# Tuning an antibody Fv against an Arenimonas barstar-domain protein

The target is a barstar (barnase inhibitor) domain-containing protein from Arenimonas, and the sequence here may be just one domain of it. The site combines a helical face, an acidic patch beside it and a loop rich in proline and glycine.

Target sequence: MSLHPLQSLLVEPDQSGAFYLTASDLGPLLDAAEGLGFRCVTVDLADCTDKAGLLRQLAAAFAFPPGFGLNWDSLSDALCDLSWLPAEGYVLGLESPGALREDCPDDFATLVAVLEGVSLAWREAGRPFWSFIALPDDEFDALAP

Starting Fv: VH: DVQLKQSGPGLVQPSQSLSITCTVSGFSLTSYLFHWVRQSPGKGLEWLGVIDTEDEPQYNAAFISRLTISKDNSKSQVFFKMNSLQANDTGIYYCGRDNGVFSIDYWGQGTSVTVSS VL: DIQMTQTTSSLSASLGDRVTISCRASQDVKNLLNWYQQKPDGTVKLLIYYASKLNSGVPSRFSGSGSGTDYSLTISNLEQEDIATYFCQQIFSSNPTFGGGTKLEIK

Structure prediction before any mutation:
């Protein structure tokens, strides 16, 4: 069975983690992951300005069962479990994080740290967990050499 | 067996305070968030606030200046106190257990509150 | 605040009917939506969370659907015990507002 080039990357657990990318690059990655039968979850953070709203949106997007608890430890535990969403790999797409990053920079940093820890835990289980944080193209243009 | 029992009905004079105790049984108070919601003829259901597993409350902004939500984990009790009641605060006040995903899966029986003019 | 509108305040149906109750949000609530049932005696019960997930112990004749600003609760094969008022609630914003309710009566 031949894989699309993006699919060859996505199946590698050791390559998984949390990454920034342009908003235009997210769609092709999600399409490739869906072609692999991976569990793909997107969260639009455009109107998200605080931790409580973030946790509610993540819980809904991953369909967390009752008992979640709406805190960072519960988020980590649930994302490391996902037994109600069995898959050979996982992809989280975070869209439009600007308001959260501006209003709650410490909470955003904690989110990224939790997602990186989740990827490391899934690596130990031999499955990739990818987190892609989509930034506007102009923000990437500002960082270009 | 999950139960939330609220203290009984109240008649309150204008500008006085309302206090309601929600006593829980059948589960650990420390493992769940707890909501307060009221129901009035003019405004229907209104969310008033929640207290989380770290004992930190969050309030509806319209009530934050006069509302206090607290709890005593050792007594399995959640407390509601609202000051400066007016006639439009008349209604039925409920406590509710959060199922962990911001949905109230068990409700108290309600406390009927009448604020005379 | 996000306004939740249940346009139909009262609805009559016959036993065995399929009933649909609508709820509209003033903005996209990202499927962060609950449905509650309040019986005439005042008891309240969670039916649906995440717009479409059935709460444990709720009969399968209840279902939720919709996305964006438009959501629905459907009761198939209406039973006598379904006499109640039904409320939607969004939990997207910091003030989780409710709809005005739809009272269901059986002819």
């Amino acid at each position: 069975m031949s894989l699309h080039p993006l699919q060859s990357l996505l199946v590698e657990p050791d390559q998984s983690g949390a990454f920034y990318l342009t908003a235009s690059d997210l769609g092709p990655l999600l399409d490739a992951a869906e072609g692999l039968g991976f569990r793909c979850v997107t969260v639009d953070l455009a109107d998200c300005t605080d931790k409580a709203g973030l946790l509610r949106q993540l819980a809904a997007a991953f369909a967390f069962p009752p008992g979640f608890g709406l805190n960072w430890d519960s988020l980590s535990d649930a994302l490391c479990d996902l037994s109600w969403l069995p898959a050979e790999g996982y992809v989280l797409g975070l869209e439009s994080p600007g308001a959260l990053r501006e209003d709650c920079p410490d909470d955003f940093a904690t989110l990224v740290a939790v997602l990186e820890g989740v990827s490391l835990a899934w690596r130990e289980a031999g499955r990739p967990f990818w987190s892609f944080i989509a930034l506007p193209d102009d923000e990437f243009d500002a960082l270009a050499p | 067996d999950v139960q939330l029992k609220q203290s009984g009905p109240g008649l309150v004079q204008p500008s006085q305070s309302l206090s309601i105790t929600c006593t829980v049984s059948g589960f650990s108070l420390t493992s769940y968030l707890f909501h307060w919601v009221r129901q009035s003829p003019g405004k229907g259901l209104e969310w008033l606030g929640v207290i989380d597993t770290e004992d930190e409350p969050q309030y509806n902004a319209a009530f934050i200046s006069r509302l206090t939500i607290s709890k005593d984990n050792s007594k399995s009790q959640v407390f509601f106190k609202m000051n400066s009641l007016q006639a439009n605060d008349t209604g039925i006040y409920y406590c509710g257990r959060d199922n962990g995903v911001f949905s109230i899966d068990y409700w108290g029986q309600g406390t009927s509150v009448t604020v005379s003019s | 605040d996000i306004q939740m509108t249940q346009t139909t305040s009262s609805l009559s149906a016959s036993l065995g009917d399929r009933v649909t109750i609508s709820c509209r949000a003033s903005q996209d609530v990202k499927n962060l939506l609950n449905w509650y049932q309040q019986k005439p005696d005042g008891t309240v019960k969670l039916l649906i969370y995440y717009a479409s997930k059935l709460n444990s112990g709720v009969p399968s004749r209840f279902s939720g659907s919709g996305s964006g600003t438009d959501y629905s609760l459907t009761i198939s094969n209406l039973e006598q015990e379904d006499i109640a008022t039904y409320f939607c609630q969004q939990i997207f914003s910091s003030n989780p507002t409710f709809g005005g309710g739809t009272k269901l009566e059986i002819k």

All structures and binding effects here are predictions from computer-built interfaces, not measurements.

H: and L: mark the binder's heavy and light chains, numbered sequentially along each chain, and unprefixed residues belong to the target. Initially, the light chain covers the helix around Arg56 and Ala60 and reaches the acidic Asp44 and Asp47, while CDR-H3 lies along the loop from Pro66 to Leu70. Each variant is built on and compared with the baseline, meaning the best design so far.

## The helical face and its flanks

I'd call H:N99K with L:F92L a loser for predicted binding. In the baseline, H:Asn99 rests on Pro66 and makes a backbone hydrogen bond with Gly67, while L:Phe92 covers Asp47 and Gln57. The variant has no reliable pose, so its contacts can't be read. Adding a charge on one flank or removing an aromatic ring on the other could be responsible, and neither substitution is kept.

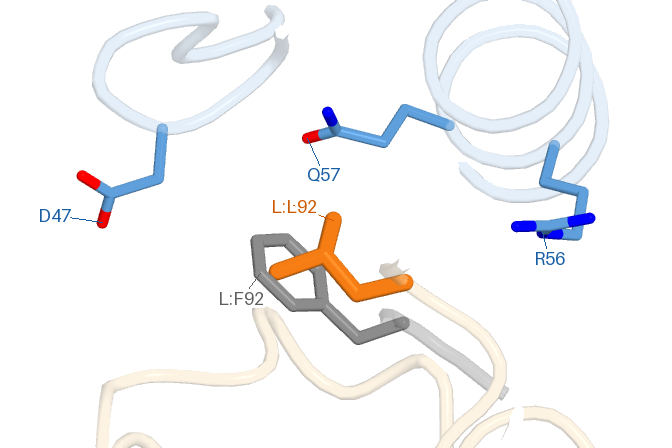
L:F92L beside Asp47, Arg56 and Gln57, with the old side chain gray, the new one orange and target residues blue. Dashes in these pictures mark polar contacts in a single prediction; the discussion ignores those that don't recur across predictions.

If L:Y50V were made, binding would probably improve. L:Tyr50 in CDR-L2 lies against Ala59, Ala60 and Ala63 and hydrogen bonds to the backbone of Ala59 and Phe64. Valine keeps only Ala60, but the pose shifts: H:Tyr32 meets Pro66, H:Leu33 meets Gly69 and H:Val101 meets Ala59. In exchange, the H:Asn99 bond to Gly67 and the L:Tyr49 packing on Pro66 go.

My reading is that a compact hydrophobic group suits this alanine-rich surface and lets the heavy chain settle in. L:Y50V joins the baseline.

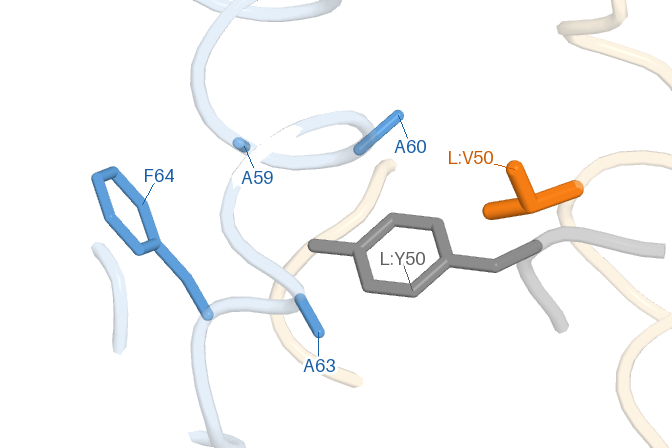
L:Y50V with Ala59, Ala60, Ala63 and Phe64.

Following H:F102Y and L:I91V, the modelled complex is much more stable. H:Tyr102 packs against Arg56 and Leu70 just as phenylalanine does, and L:Val91 retains the backbone hydrogen bond to Arg56. The differences are elsewhere: H:Asn99 recovers its Gly67 bond and the L:Phe92 backbone gains one to Arg56, while H:Tyr32 leaves Pro66.

An added hydroxyl and a slightly smaller aliphatic side chain may seat the loops better around the arginine, though I can't divide the credit. Both are carried forward.

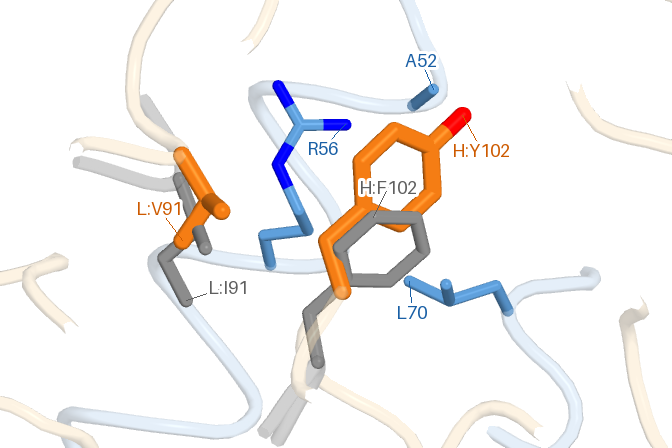
H:F102Y and L:I91V with Ala52, Arg56 and Leu70.

Looking at H:L33V, L:Y49N and L:F92I together, the computed binding verdict is strongly unfavorable. Beforehand, H:Leu33 in CDR-H1 covers Gly69 and Leu70, the framework residue L:Tyr49 grazes Pro66, and L:Phe92 sits on Asp47 while bonding to Arg56. No dependable pose emerges afterward. All three side chains shrink, which could remove packing at several places at once. The baseline stands.

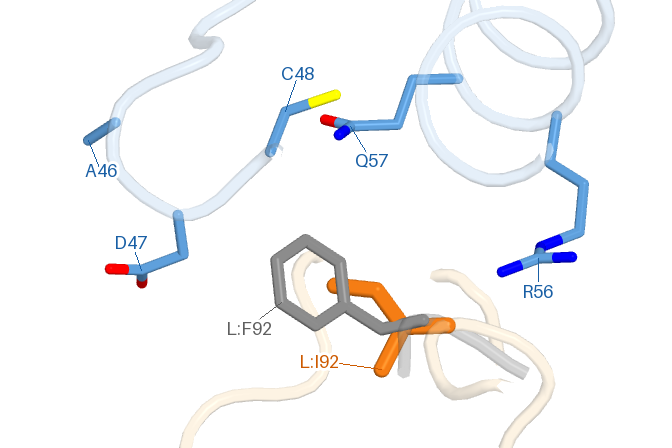
L:F92I with Asp47, Arg56 and Gln57.

## The heavy chain along the Pro66 to Asn71 loop

The variant combining H:Q58S, H:N99L and L:N95T should, by prediction, bind more tightly than the baseline. H:Leu99 keeps the backbone bond to Gly67 and adds packing on Pro66, a sensible pairing of a nonpolar side chain with a proline ring. H:Ser58 gives up the glutamine's faint touch on Ala52, and neither residue at L:95 has a lasting target contact. Leucine is the most visible explanation, but it isn't tested alone. All three enter the baseline.

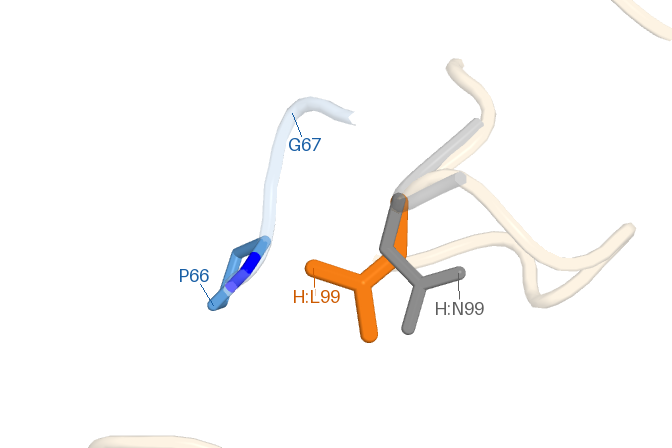
H:N99L with Pro66 and Gly67.

I'd call H:V101G a heavy loser in the predictions. H:Val101 packs on Ala59, and with glycine there the model finds no convincing pose. Removing the side chain takes away a hydrophobic contact and probably loosens CDR-H3 as well, so valine stays.

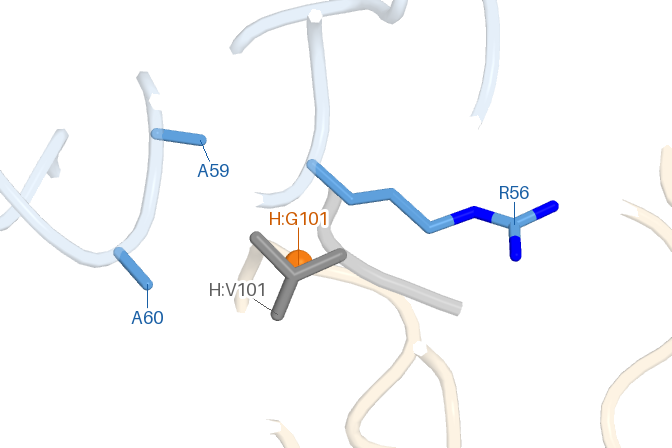
H:V101G with Arg56, Ala59 and Ala60.

If H:T53N were made, binding would probably be badly compromised. H:Thr53 in CDR-H2 packs on Gly69 and hydrogen bonds to Asn71. Asparagine preserves the packing but loses the bond. Being polar is apparently not enough, and I suspect threonine's branched shape holds its hydroxyl just where it is needed. Threonine is retained.

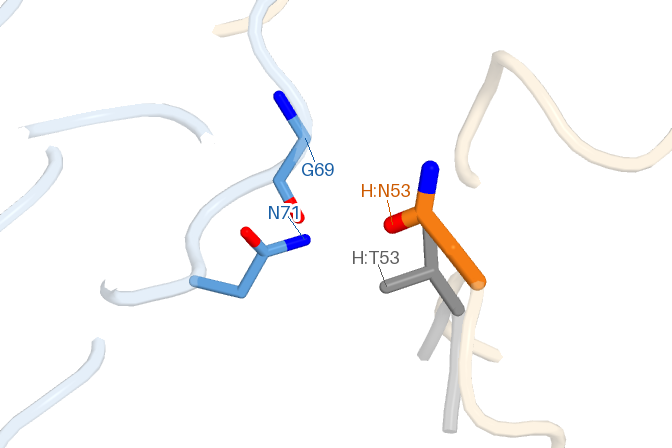
H:T53N with Gly69 and Asn71.

## The acidic patch and CDR-H3

Following L:K30F and L:V91I, the complex is predicted to be far less stable. L:Lys30, which forms a salt bridge with Asp44 in the starting design, packs against it in this baseline, and L:Val91 bonds to Arg56 through its backbone. The variant's pose is too uncertain to interpret.

Phenylalanine is a poor chemical partner for a carboxylate, and isoleucine at L:91 allows a pose in the earlier designs. That makes me suspect L:K30F more, without proof. Neither is adopted.

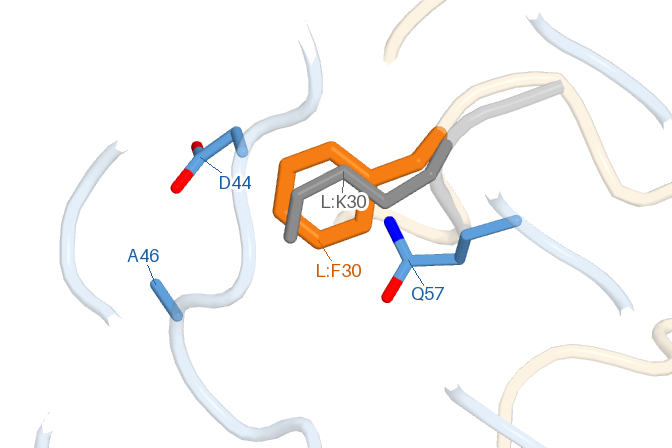
L:K30F laid onto the earlier design's pose, with Asp44, Ala46 and Gln57.

Looking at H:L99Y, L:K53M and L:F92L, the predicted verdict is unfavorable. H:Tyr99 reproduces leucine's contacts with Pro66 and Gly67, while L:Met53 loses the lysine's marginal contact with Ala63 and Phe64. L:Leu92 holds on to Arg56 and Gln57 but no longer covers Asp47.

Elsewhere, H:Glu54 gains a salt bridge with Lys51, and L:Lys30 a hydrogen bond to the Asp44 backbone, yet these don't rescue the variant. The lost Asp47 packing is one plausible cost. The baseline is unchanged.

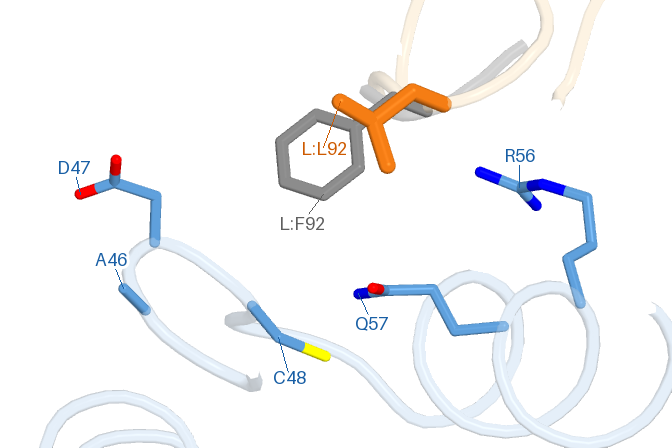
L:F92L with Asp47, Arg56 and Gln57.

The variant with H:L99K, H:G100N and L:F92Y is expected to bind much less tightly than the baseline. H:Lys99 and L:Tyr92 keep their predecessors' contacts. H:Gly100 only brushes Ala59, Phe68 and Leu70, whereas asparagine hydrogen bonds to the Phe64 backbone and packs on Pro65. H:Val101 also picks up Arg56 and Ala60.

These contacts don't explain the drop. Perhaps the loop needs glycine's conformational freedom, or the new lysine is costly to bury. The set is discarded.

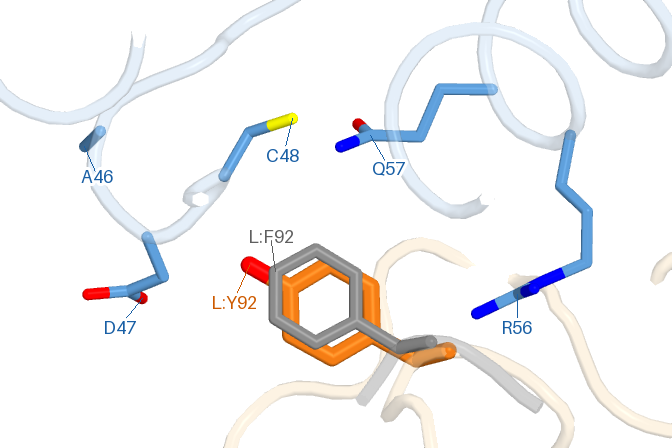
L:F92Y with Asp47, Arg56 and Gln57.

I'd call H:T53S, H:G100R and L:Y49W another big loser for modelled binding. H:Ser53 bonds to the Gly69 backbone, giving up threonine's packing there and its bond to Asn71. H:Arg100 bonds to the Phe64 backbone and lies on Pro65 and Pro66, while L:Trp49 skims Phe64 instead of Pro66. H:Val101 again gains Arg56 and Ala60, but L:Leu32 loses Arg56.

Both replacements for H:Thr53 thus lose the Asn71 bond, and both replacements for H:Gly100 add contacts in variants that fare much worse. That is suggestive, although no single cause is isolated here. None of the three is kept.

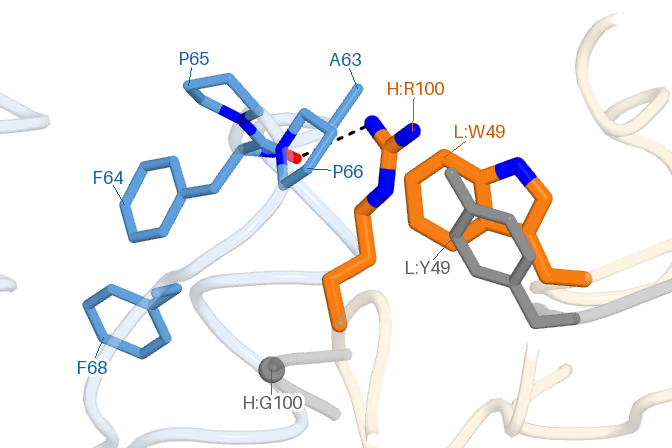
H:G100R and L:Y49W with Phe64, Pro65 and Pro66.

## Around Arg56, Ala60 and Pro66

If L:L32F were made, binding would probably suffer severely. L:Leu32 in CDR-L1 fits against Arg56 and Gln57, and the phenylalanine variant yields no trustworthy pose. Both residues are hydrophobic, so shape is the likely problem: a rigid ring may not fit where leucine does. Leucine remains.

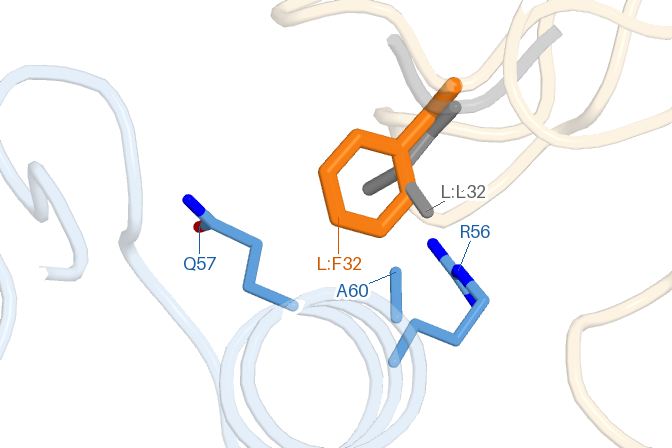
L:L32F with Arg56, Gln57 and Ala60.

Following L:V50G, the computed complex is much less stable. Valine packs on Ala60, while glycine makes no consistent contact with the target. Taken with the earlier tyrosine result, this suggests a size optimum, with enough side chain to cover Ala60 but not so much that the binder sits differently. Valine stays.

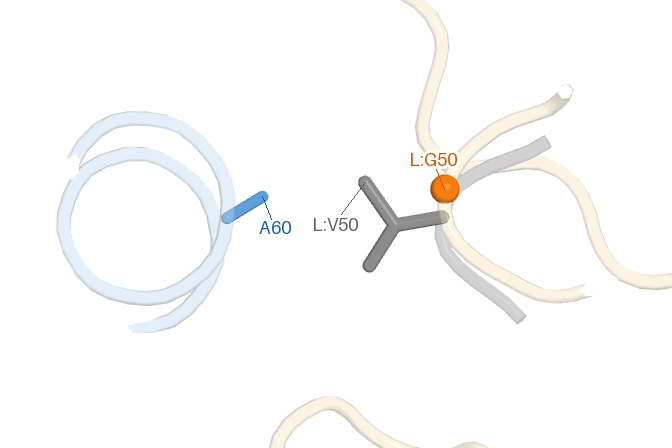
L:V50G with Ala60.

Looking at H:Y102E, L:V91Q and L:S93N, the predicted binding verdict is very unfavorable. H:Glu102 sits against Pro66, abandoning the tyrosine's packing on Arg56 and Leu70. L:Gln91 touches Arg56 without the backbone bond, and L:Asn93 also loses its Arg56 bond, merely grazing Asp50 and Gly53.

L:Ser94 gains hydrogen bonds to Asp50, but the H:Leu99 bond to Gly67, the H:Val101 contact with Ala59 and the L:Val50 contact with Ala60 all disappear. Glutamate might look like a natural partner for Arg56, yet no salt bridge forms, and the trio seems to dismantle the core of the interface. The baseline holds.

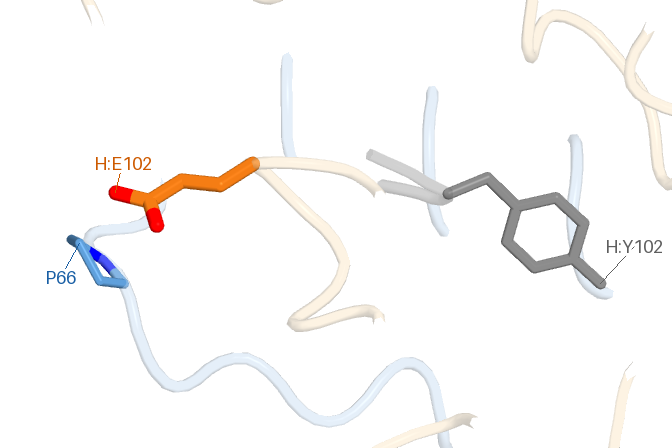
H:Y102E with Pro66, the old binder laid onto the new pose.

The L:Y49I variant should bind less tightly than the baseline, according to the model. L:Tyr49 makes only glancing contact with Pro66, and isoleucine has no steady contact at all. So small a change hardly explains the result, though this framework tyrosine may also support the neighboring loops. It stays in place.

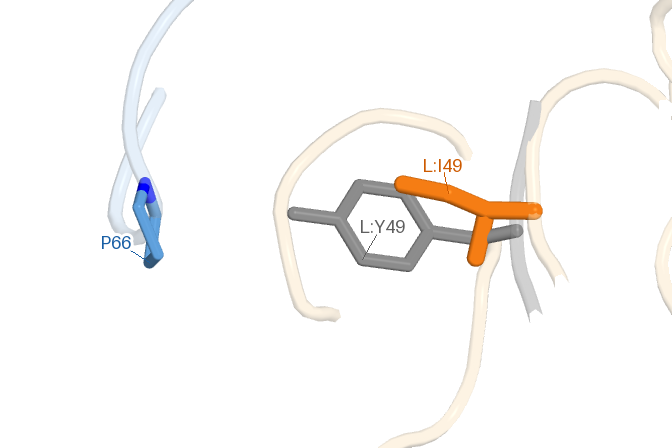
L:Y49I with Pro66.

## What this target wants

The best design carries H:Q58S, H:N99L, H:F102Y, L:Y50V, L:I91V and L:N95T. It is predicted to bind far better than the start, with a confidently modelled interface.

Final Fv: VH: DVQLKQSGPGLVQPSQSLSITCTVSGFSLTSYLFHWVRQSPGKGLEWLGVIDTEDEPSYNAAFISRLTISKDNSKSQVFFKMNSLQANDTGIYYCGRDLGVYSIDYWGQGTSVTVSS VL: DIQMTQTTSSLSASLGDRVTISCRASQDVKNLLNWYQQKPDGTVKLLIYVASKLNSGVPSRFSGSGSGTDYSLTISNLEQEDIATYFCQQVFSSTPTFGGGTKLEIK

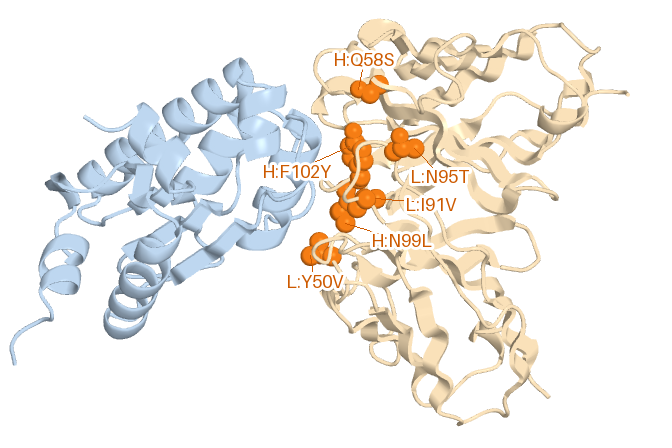
The whole final complex, with the target pale blue, the binder pale orange and side chains that differ from the start as orange spheres.

The predictions favor a binder that surrounds Arg56, with backbone hydrogen bonds from L:Val91, L:Phe92 and L:Ser93, leucine at L:32, and an aromatic ring at H:102 that also covers Leu70. On the helix alanines they favor compact hydrophobic groups, L:Val50 on Ala60 and H:Val101 on Ala59.

Along the target's loop, the preferred design has H:Leu99 on Pro66 with a backbone bond to Gly67, H:Leu33 over Gly69 and Leu70, and H:Thr53 bonded to Asn71. At the acidic patch it keeps L:Lys30 by Asp44 and L:Phe92 over Asp47 and Gln57.

Single substitutions argue against glycine at L:50 or H:101, a bulky ring at L:50 or L:32, asparagine at H:53 and isoleucine at L:49. Combined variants argue, less firmly, against replacing H:Gly100, L:Lys30 or L:Phe92, or putting a charge at H:99 or H:102. Throughout, the predictions tend to favor a close fit on this helix and loop over extra contacts at the edges.